Side-chain replacements in an antibody Fv against valyl-tRNA synthetase

An arginine projecting from a helix marked this site on the target, valyl-tRNA synthetase from Alphaproteobacteria, alongside a strand bearing a tyrosine. All structures and binding effects described here were predicted, and none was measured.

Target sequence: MDVTPLIPEGRQVVESYGGSRFRVTGTIYESSILVFPDRTLAWPVTTFEQIDAESLAAFHAEGMPPVDILLIGCGRQMRFIPADLRAALRAHGIVIDAMDTGAACRTYNVLMSEDRRVAAALIAVE

Starting Fv: VH: QVQLQESGPGLVKPSQTLSLTCSFSGFSLSDMDFILGWIRQPSGKGLEWLAHIDFNDDKFYNPSLKSRLTISKDTSKNQVSLKITSVTAADTAVYFCARENQLTHRFTSWGQGTLVTVSS VL: DIQMTQSTSSLSASVGDRVTITCRASQSVNLMLNWYQQKPGKAVKLLIYWAFKLQSGVPSRFSGSGSGTDYTLTISSLQQEDFATYFCQQVFKLPLTFGQGTKLEIK

Here is the predicted structure of the unmutated complex.
């Protein structure tokens, strides 16, 4: 049995990204990911254009940690979030901040180190 | 153990191209989080970041020198090189290579530095 | 570019003193600020990252604080080996930029 696929509940910290992968608190994900303070989920989104209110619904779903700030890692370059998507998340008390995936990883880790109510949706980059 | 060592020409004449090489061990060009940066320090002055390159061959240059800088990797030798064209006395400095953390941009391990003097 | 200013170029202090070194950014860097120590003839050493996080192996007498544009490095009880030059570095935006340095000298 490989203990690597099972990670303890605990504070999620992005440790590396690139090559279409992420390492988060010792676990490798070979896809885009949703990162919460206490867990990380595979995200079937591969391009910025696939992001919509439904693909982000986990950030306000029942049983998930509360989120004030959602960082969106748009891939290799920053992209603009449509106004209707911003409004949809704002209705749940969530402020979106979009940037390239690397910047999102860095900003997530900094805000987590301050115990902020932050989460991230990260599109994998090559 | 992580170790880095710079190699350079020592003396370069004005208008020539300065070539530097960073050799390292304890980490690899193929690491998913590989980033290596170059920093310089003129005598008695502060540190100036020059460039970095990551495992995916993405390159970033200090805009103040961008047209004169070229950074590259040599995978067969596990080395990173920096070239600076059209040098002047202002390029006289100690040149450092350093391992850069992908997520914090902190320079976790530095080479000892190599002095390059630009003089006719 | 984000300019980093260390307004004090040198400080004199004695072993046992509490020392504070300051660094100001030309715009907010959101805690994305590192501190380094440089001694002649030695490799540069990382002390603090993200404004307040202590790098592994660095003594606990070093601490960092600040927010926005204003950051400080504190040495709570100065030791003989702490006489060096200290640089701040912002990592919020490329190009990465350093302060001019503050040299800490024996009084």
């Amino acid at each position: 049995m490989d203990v690597t696929p099972l990670i303890p509940e605990g504070r999620q910290v992005v440790e590396s990204y690139g090559g279409s992968r992420f390492r988060v608190t010792g676990t490798i994900y070979e896809s885009s990911i949703l990162v919460f303070p206490d867990r990380t989920l595979a995200w079937p989104v591969t391009t910025f254009e696939q992001i919509d209110a439904e693909s982000l619904a986990a950030f306000h779903a029942e049983g998930m940690p509360p989120v004030d700030i959602l960082l969106i890692g748009c891939g290799r370059q920053m992209r603009f979030i449509p106004a209707d998507l911003r409004a949809a998340l704002r209705a749940h008390g969530i402020v979106i901040d979009a940037m390239d995936t690397g910047a999102a990883c860095r900003t997530y880790n900094v805000l987590m180190s301050e115990d902020r109510r932050v989460a991230a949706a990260l599109i994998a980059v090559e | 153990q992580v170790q880095l060592q710079e190699s350079g020409p020592g003396l370069v004449k004005p208008s020539q191209t300065l070539s530097l090489t960073c050799s390292f061990s304890g980490f690899s060009l193929s690491d998913m989080d590989f980033i290596l940066g170059w920093i310089r320090q003129p005598s008695g002055k502060g540190l100036e970041w020059l460039a970095h390159i990551d495992f995916n061959d993405d390159k970033f240059y200090n805009p103040s020198l961008k047209s004169r800088l070229t950074i590259s990797k040599d995978t067969s030798k596990n080395q990173v090189s920096l070239k600076i064209t059209s040098v002047t006395a202002a390029d006289t400095a100690v040149y450092f290579c350093a391992r850069e953390n992908q997520l914090t941009h902190r320079f976790t391990s530095w080479g000892q530095g190599t002095l390059v003097t630009v003089s006719s | 570019d984000i300019q980093m200013t260390q307004s004090t170029s040198s400080l004199s202090a004695s072993v046992g003193d509490r020392v504070t070194i300051t660094c100001r950014a030309s715009q907010s860097v959101n805690l994305m600020l590192n501190w380094y120590q440089q001694k002649p003839g030695k490799a540069v050493k990382l002390l603090i990252y993200w404004a307040f996080k202590l790098q592994s192996g660095v003594p606990s007498r070093f601490s960092g604080s600040g927010s926005g544009t204003d950051y400080t490095l504190t040495i709570s009880s100065l030791q003989q080996e702490d006489f060096a030059t200290y640089f701040c570095q912002q990592v919020f935006k490329l190009p990465l930029t350093f302060g001019q340095g503050t040299k800490l000298e024996i009084k």

HC and LC denote the binder's heavy and light chains, each numbered sequentially rather than by an antibody scheme. Every trial modified, and was compared with, the best design so far, called the template.

Trial 1. HC phenylalanine 55 to asparagine was combined with HC histidine 105 to tyrosine. Phe55 in CDR-H2 had rested on target Gly18 and Gly19, while His105 in CDR-H3 had lain against target Arg106 and hydrogen-bonded to it. The variant was predicted to be affinity-lowering. It could not be placed reliably on the target, and the two effects could not be separated.

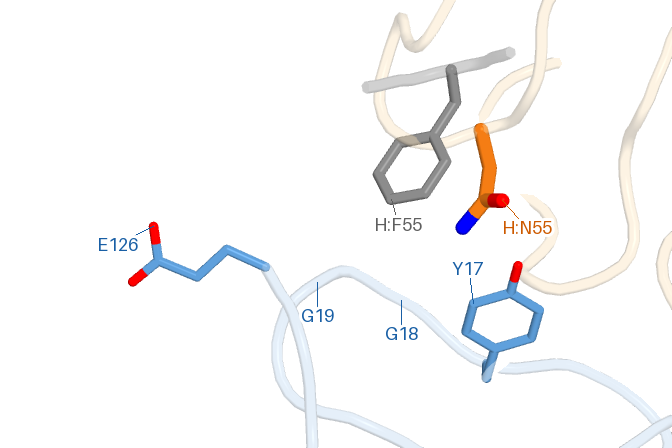
HC phenylalanine 55 to asparagine, with the old side chain gray, the new one orange, and target Tyr17, Gly18, Gly19 and Glu126 blue. Here and below, any dashes link polar atoms that lie close in one sampled model; some don't hold up in repeat predictions, and the text doesn't count them.

Trial 2. HC glutamine 102 to isoleucine accompanied HC leucine 103 to phenylalanine, both in CDR-H3. Gln102 had contacted target Tyr17 and hydrogen-bonded to its backbone, and Leu103 had nestled among target Glu15, Tyr17, Cys105 and Arg106. After these replacements, the binder was expected to bind far more loosely. No dependable arrangement emerged, though a lost hydrogen bond or crowding by the ring could have contributed.

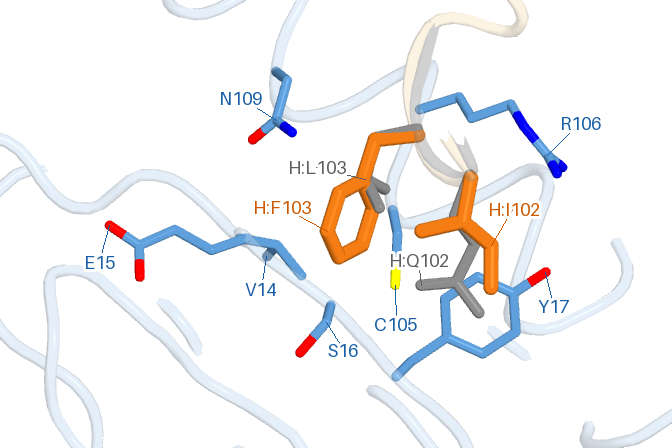
HC glutamine 102 to isoleucine and leucine 103 to phenylalanine, superimposed on the template's pose near target Glu15, Tyr17 and Arg106.

Trial 3. HC methionine 32 to isoleucine was paired with HC glutamine 102 to methionine. Met32 in CDR-H1 had covered target Ser16, Tyr17, Gly18 and Arg21, and Gln102 had bonded to the target Tyr17 backbone. The predicted consequence was weakened binding. The new contacts were uncertain, and either replacement could have been responsible.

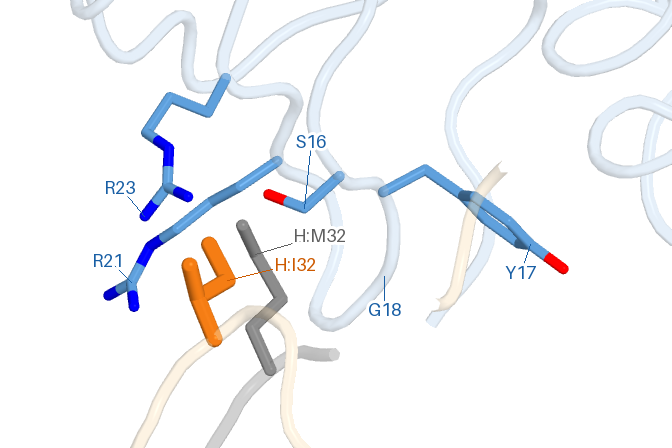
HC methionine 32 to isoleucine near target Ser16, Tyr17 and Arg21.

Trial 4. HC methionine 32 to glycine came with LC phenylalanine 52 to leucine. Met32 had lain over target Ser16 and its neighbours, whereas Phe52 in CDR-L2 had no lasting target contact. Relative to the template, the variant was predicted to bind worse. Its position was unresolved. Glycine may have cost packing surface and loosened the loop, but was not tested alone.

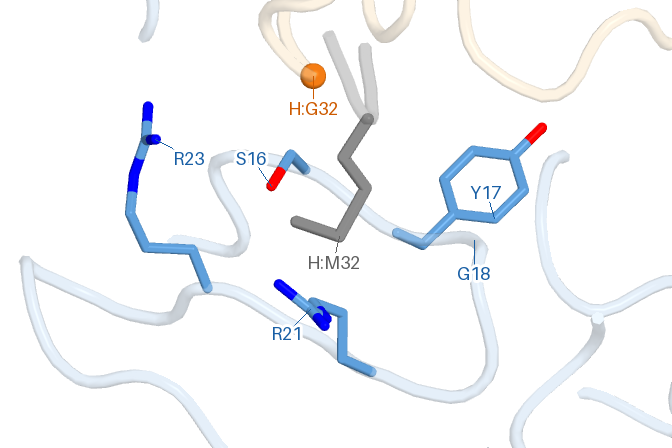
HC methionine 32 to glycine near target Ser16, Tyr17 and Arg21.

Trial 5. HC histidine 105 to arginine replaced the ring that had touched and hydrogen-bonded to target Arg106. The complex was predicted to hold together far more tightly, and the variant became the template. Arg105 lay against target Arg106 despite their like charges. Elsewhere, HC Asp33 gained a salt bridge to target Arg23, HC Leu103 reached target Ser16, and HC Phe55 left target Gly19. Arginines can stack their flat guanidinium groups, so such packing, or the accompanying adjustments, may have outweighed repulsion.

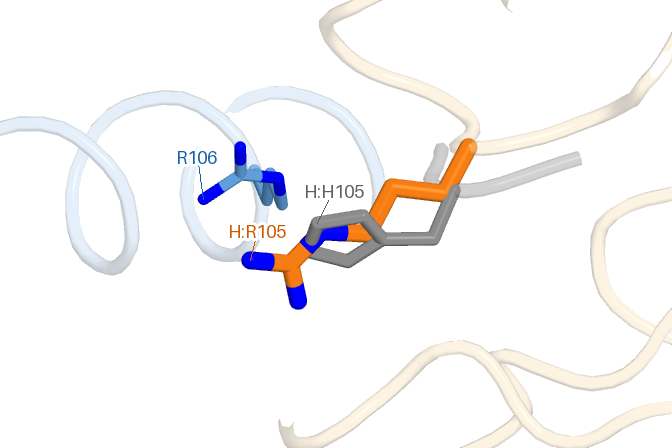
HC histidine 105 to arginine beside target Arg106.

Trial 6. HC asparagine 56 to serine was combined with HC glutamine 102 to histidine. Asn56 in CDR-H2 had hydrogen-bonded to the target Glu126 backbone. Gln102, besides engaging target Tyr17, now had a backbone hydrogen bond to target Arg106. The variant showed greatly reduced predicted binding. Ser56 only grazed Glu126 and HC Met32 lost target Phe22, yet His102 kept the glutamine's contacts, leaving the size of the loss poorly explained.

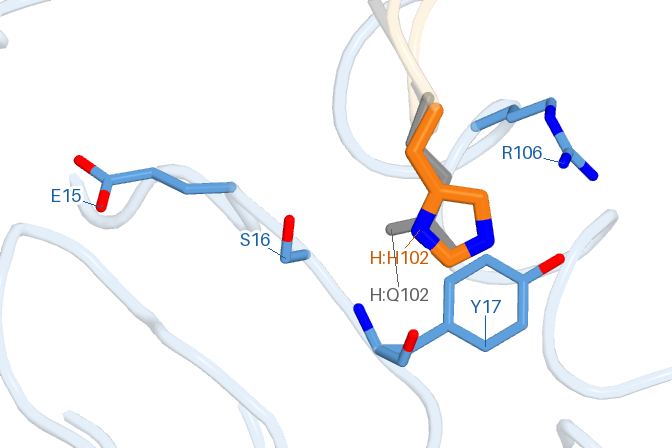
HC glutamine 102 to histidine near target Ser16, Tyr17 and Arg106.

Trial 7. HC glutamine 102 to histidine was made alone, at the residue bonded to target Tyr17 and Arg106. The variant was computed to be strongly affinity-lowering. His102 still touched Tyr17 but exchanged both hydrogen bonds for one to target Ser16. HC Met32 gained a backbone bond to that serine and again lost target Phe22. Histidine thus sufficed for a large loss, perhaps because its rigid ring fitted less well than a flexible amide, whichever bonds it formed.

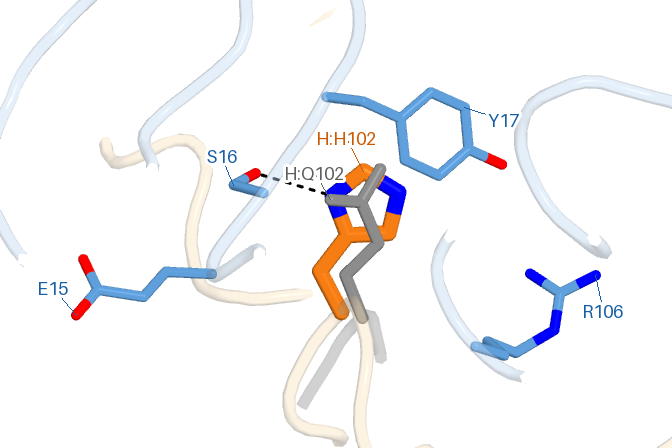
HC glutamine 102 to histidine near target Glu15, Ser16, Tyr17 and Arg106.

Trial 8. HC leucine 103 to proline altered a side chain that had contacted target Val14 through Tyr17, Cys105 and Arg106. After this replacement, the binder was expected to bind much more loosely. No reliable complex was obtained. Proline has less reach and constrains the backbone, which may have distorted CDR-H3.

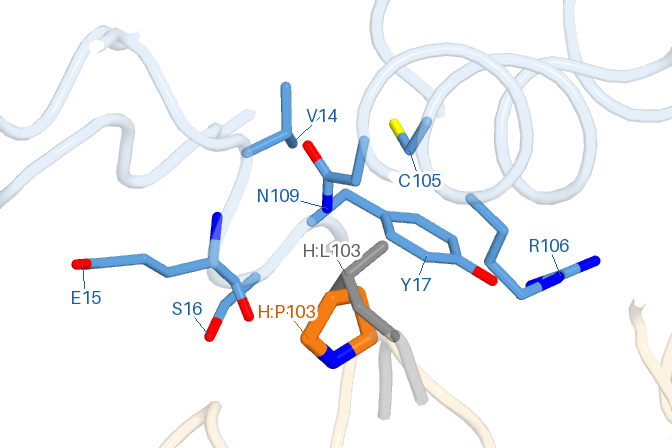
HC leucine 103 to proline among target Val14, Tyr17, Cys105 and Arg106.

Trial 9. LC tryptophan 50 to phenylalanine changed the CDR-L2 ring resting on Asn109 and Val110 of the target helix. The modelled consequence was weaker binding. Phe50 kept both contacts, and HC Asp31 gained a salt bridge to target Arg23. However, HC Gln102 lost its bond to target Arg106, and HC Leu103 left target Ser16. The larger indole may have seated the binder better.

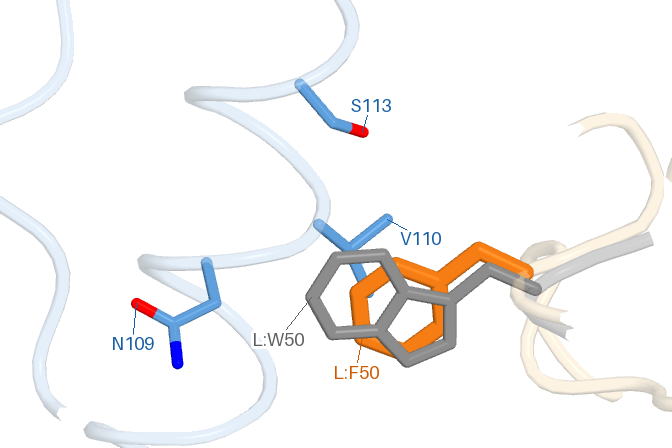
LC tryptophan 50 to phenylalanine beside target Asn109, Val110 and Ser113.

Trial 10. HC arginine 105 to aspartate reversed the charge lying against target Arg106. Relative to the template, the variant was predicted to bind far worse. Asp105 formed a salt bridge with that arginine but no longer packed against it, and the bridge between HC Asp58 and target Arg76 disappeared. Contact along a long side chain apparently mattered more here than opposite charge.

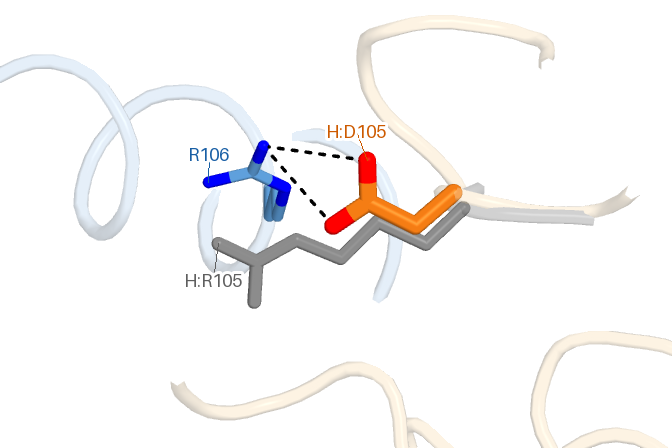
HC arginine 105 to aspartate beside target Arg106.

Trial 11. HC methionine 32 to leucine changed the residue covering target Ser16, Tyr17, Arg21 and Phe22. The complex was predicted to be about as tight as that of the template, which was retained. Leu32 merely brushed target Ser16, Arg21, Arg23 and Ile28, while LC Met32 gained contact with target Thr107. This patch seemed to tolerate a hydrophobic side chain of similar size.

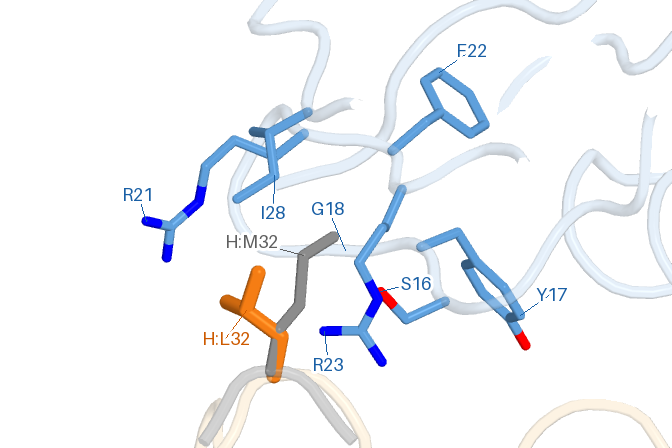
HC methionine 32 to leucine near target Ser16, Arg21, Arg23 and Ile28.

Trial 12. HC glutamine 102 to methionine was made alone, replacing the amide bonded to the target Tyr17 backbone. The variant showed sharply reduced binding in the prediction. Its placement was uncertain. Methionine has similar length but cannot donate a side-chain hydrogen bond, suggesting that the position needed the amide as well as the reach.

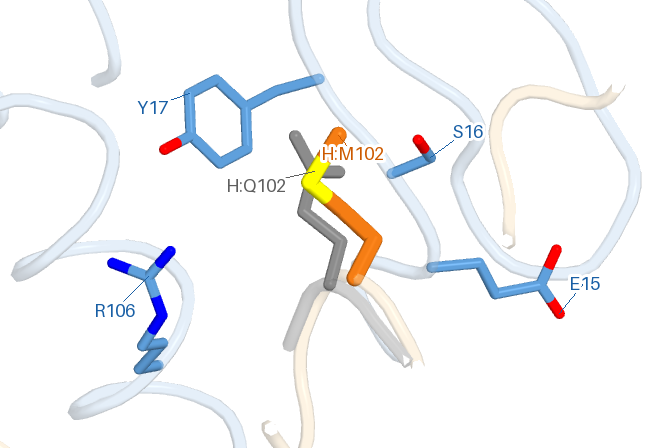
HC glutamine 102 to methionine near target Ser16, Tyr17 and Arg106.

Trial 13. HC leucine 103 to valine shortened the side chain spanning the target's Tyr17 strand and Arg106 helix. The variant was predicted to be affinity-lowering. Val103 kept target Val14, Glu15 and Tyr17 but lost Ser16, Cys105 and Arg106, and HC Gln102 lost its bond to target Arg106. Valine was probably too short to bridge strand and helix.

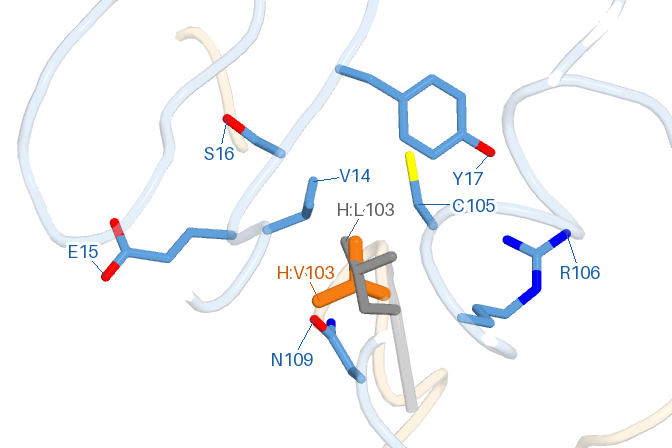
HC leucine 103 to valine among target Val14, Glu15, Tyr17, Cys105 and Arg106.

Trial 14. HC arginine 106 to leucine accompanied LC leucine 31 to tyrosine. The CDR-H3 arginine had formed a salt bridge with target Asp2, and Leu31 in CDR-L1 had contacted target Val110 and Glu114. After both replacements, the binder was expected to bind more loosely. Leu106 only skimmed target Val3, as Tyr31 did target Val110. HC Thr104 and LC Trp50 reached target Pro5, and LC Lys53 formed a salt bridge with target Glu114, apparently without compensating. Neither replacement was isolated.

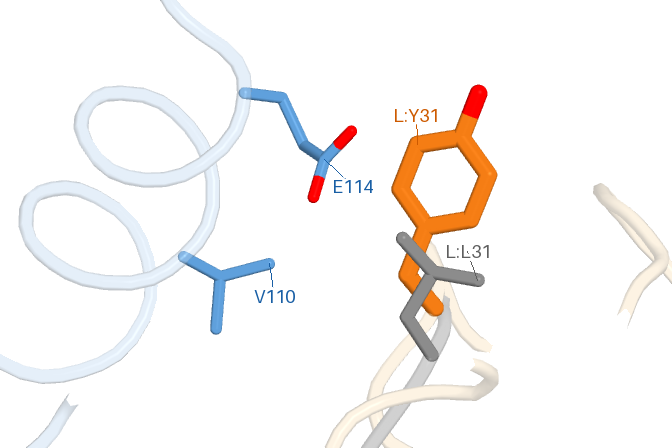
LC leucine 31 to tyrosine beside target Val110 and Glu114.

Trial 15. LC phenylalanine 52 to serine changed a residue without persistent target contact. The predicted consequence was strengthened binding, and the variant became the template. Ser52 also stayed clear of the target, but HC Arg106 hydrogen-bonded to the target Val3 backbone, LC Met32 met target Thr107, and LC Tyr49 met target Pro5. The benefit was presumably indirect, perhaps because neighbouring residues settled more easily without the bulky ring.

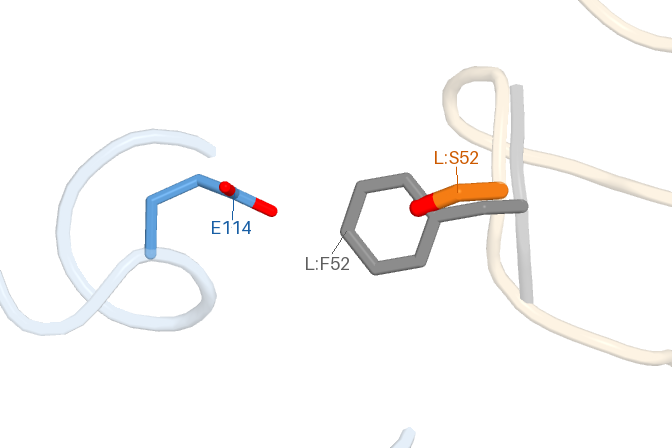
LC phenylalanine 52 to serine, shown with target Glu114.

Trial 16. HC isoleucine 35 to glutamate was paired with HC arginine 106 to serine. Ile35 in CDR-H1 had no regular target partner, while Arg106 had bonded to the target Val3 backbone. Relative to the template, the variant was predicted to bind better, and both replacements were kept. Neither new residue engaged the target consistently. HC Met32 left target Tyr17 for Arg23 and Ile28, LC Lys53 met target Ser113, and HC Gln102 lost its bond to target Arg106. These shifts did not clearly explain the gain, and neither replacement could be credited alone.

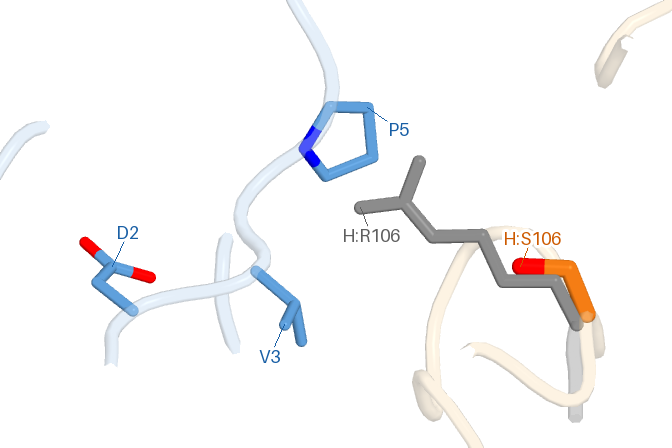
HC arginine 106 to serine near target Asp2, Val3 and Pro5.

The best design came from trial 16 and was predicted to bind far better than the start. It carried HC isoleucine 35 to glutamate, HC histidine 105 to arginine, HC arginine 106 to serine and LC phenylalanine 52 to serine.

Final Fv: VH: QVQLQESGPGLVKPSQTLSLTCSFSGFSLSDMDFELGWIRQPSGKGLEWLAHIDFNDDKFYNPSLKSRLTISKDTSKNQVSLKITSVTAADTAVYFCARENQLTRSFTSWGQGTLVTVSS VL: DIQMTQSTSSLSASVGDRVTITCRASQSVNLMLNWYQQKPGKAVKLLIYWASKLQSGVPSRFSGSGSGTDYTLTISSLQQEDFATYFCQQVFKLPLTFGQGTKLEIK

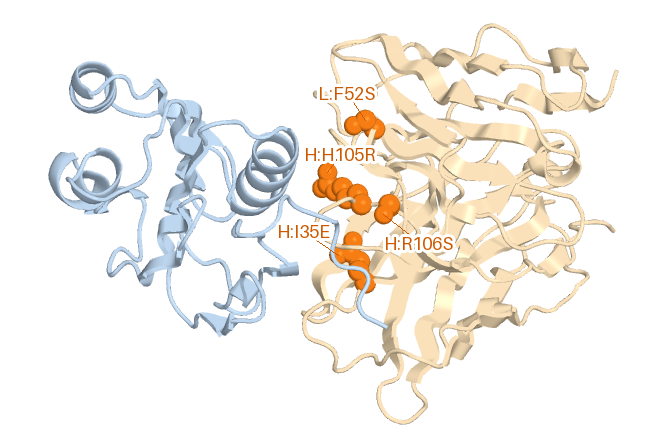
The whole final complex, with the target pale blue, the binder pale orange, and side chains differing from the start as orange spheres.

The predictions favored an interface centred on CDR-H3: glutamine at HC 102 to bond to the target Tyr17 backbone, leucine at HC 103 to span strand and helix, and arginine at HC 105 to lie against target Arg106. They preferred tryptophan at LC 50 on the helix and a small, polar serine at LC 52, and accepted methionine or leucine at HC 32. HC Glu35 and Ser106 were supported only as a pair. Around this core, HC Phe55 and LC Leu31, Met32 and Tyr49 supplied packing, HC Asn56 and Asn101 bonded to target backbone, and HC Asp33, HC Asp58 and LC Lys53 formed salt bridges with target Arg23, Arg76 and Glu114, respectively. The predictions argued against histidine or methionine at HC 102, proline or valine at HC 103, a smaller ring at LC 50, and aspartate at HC 105, even though its charge complemented the target's.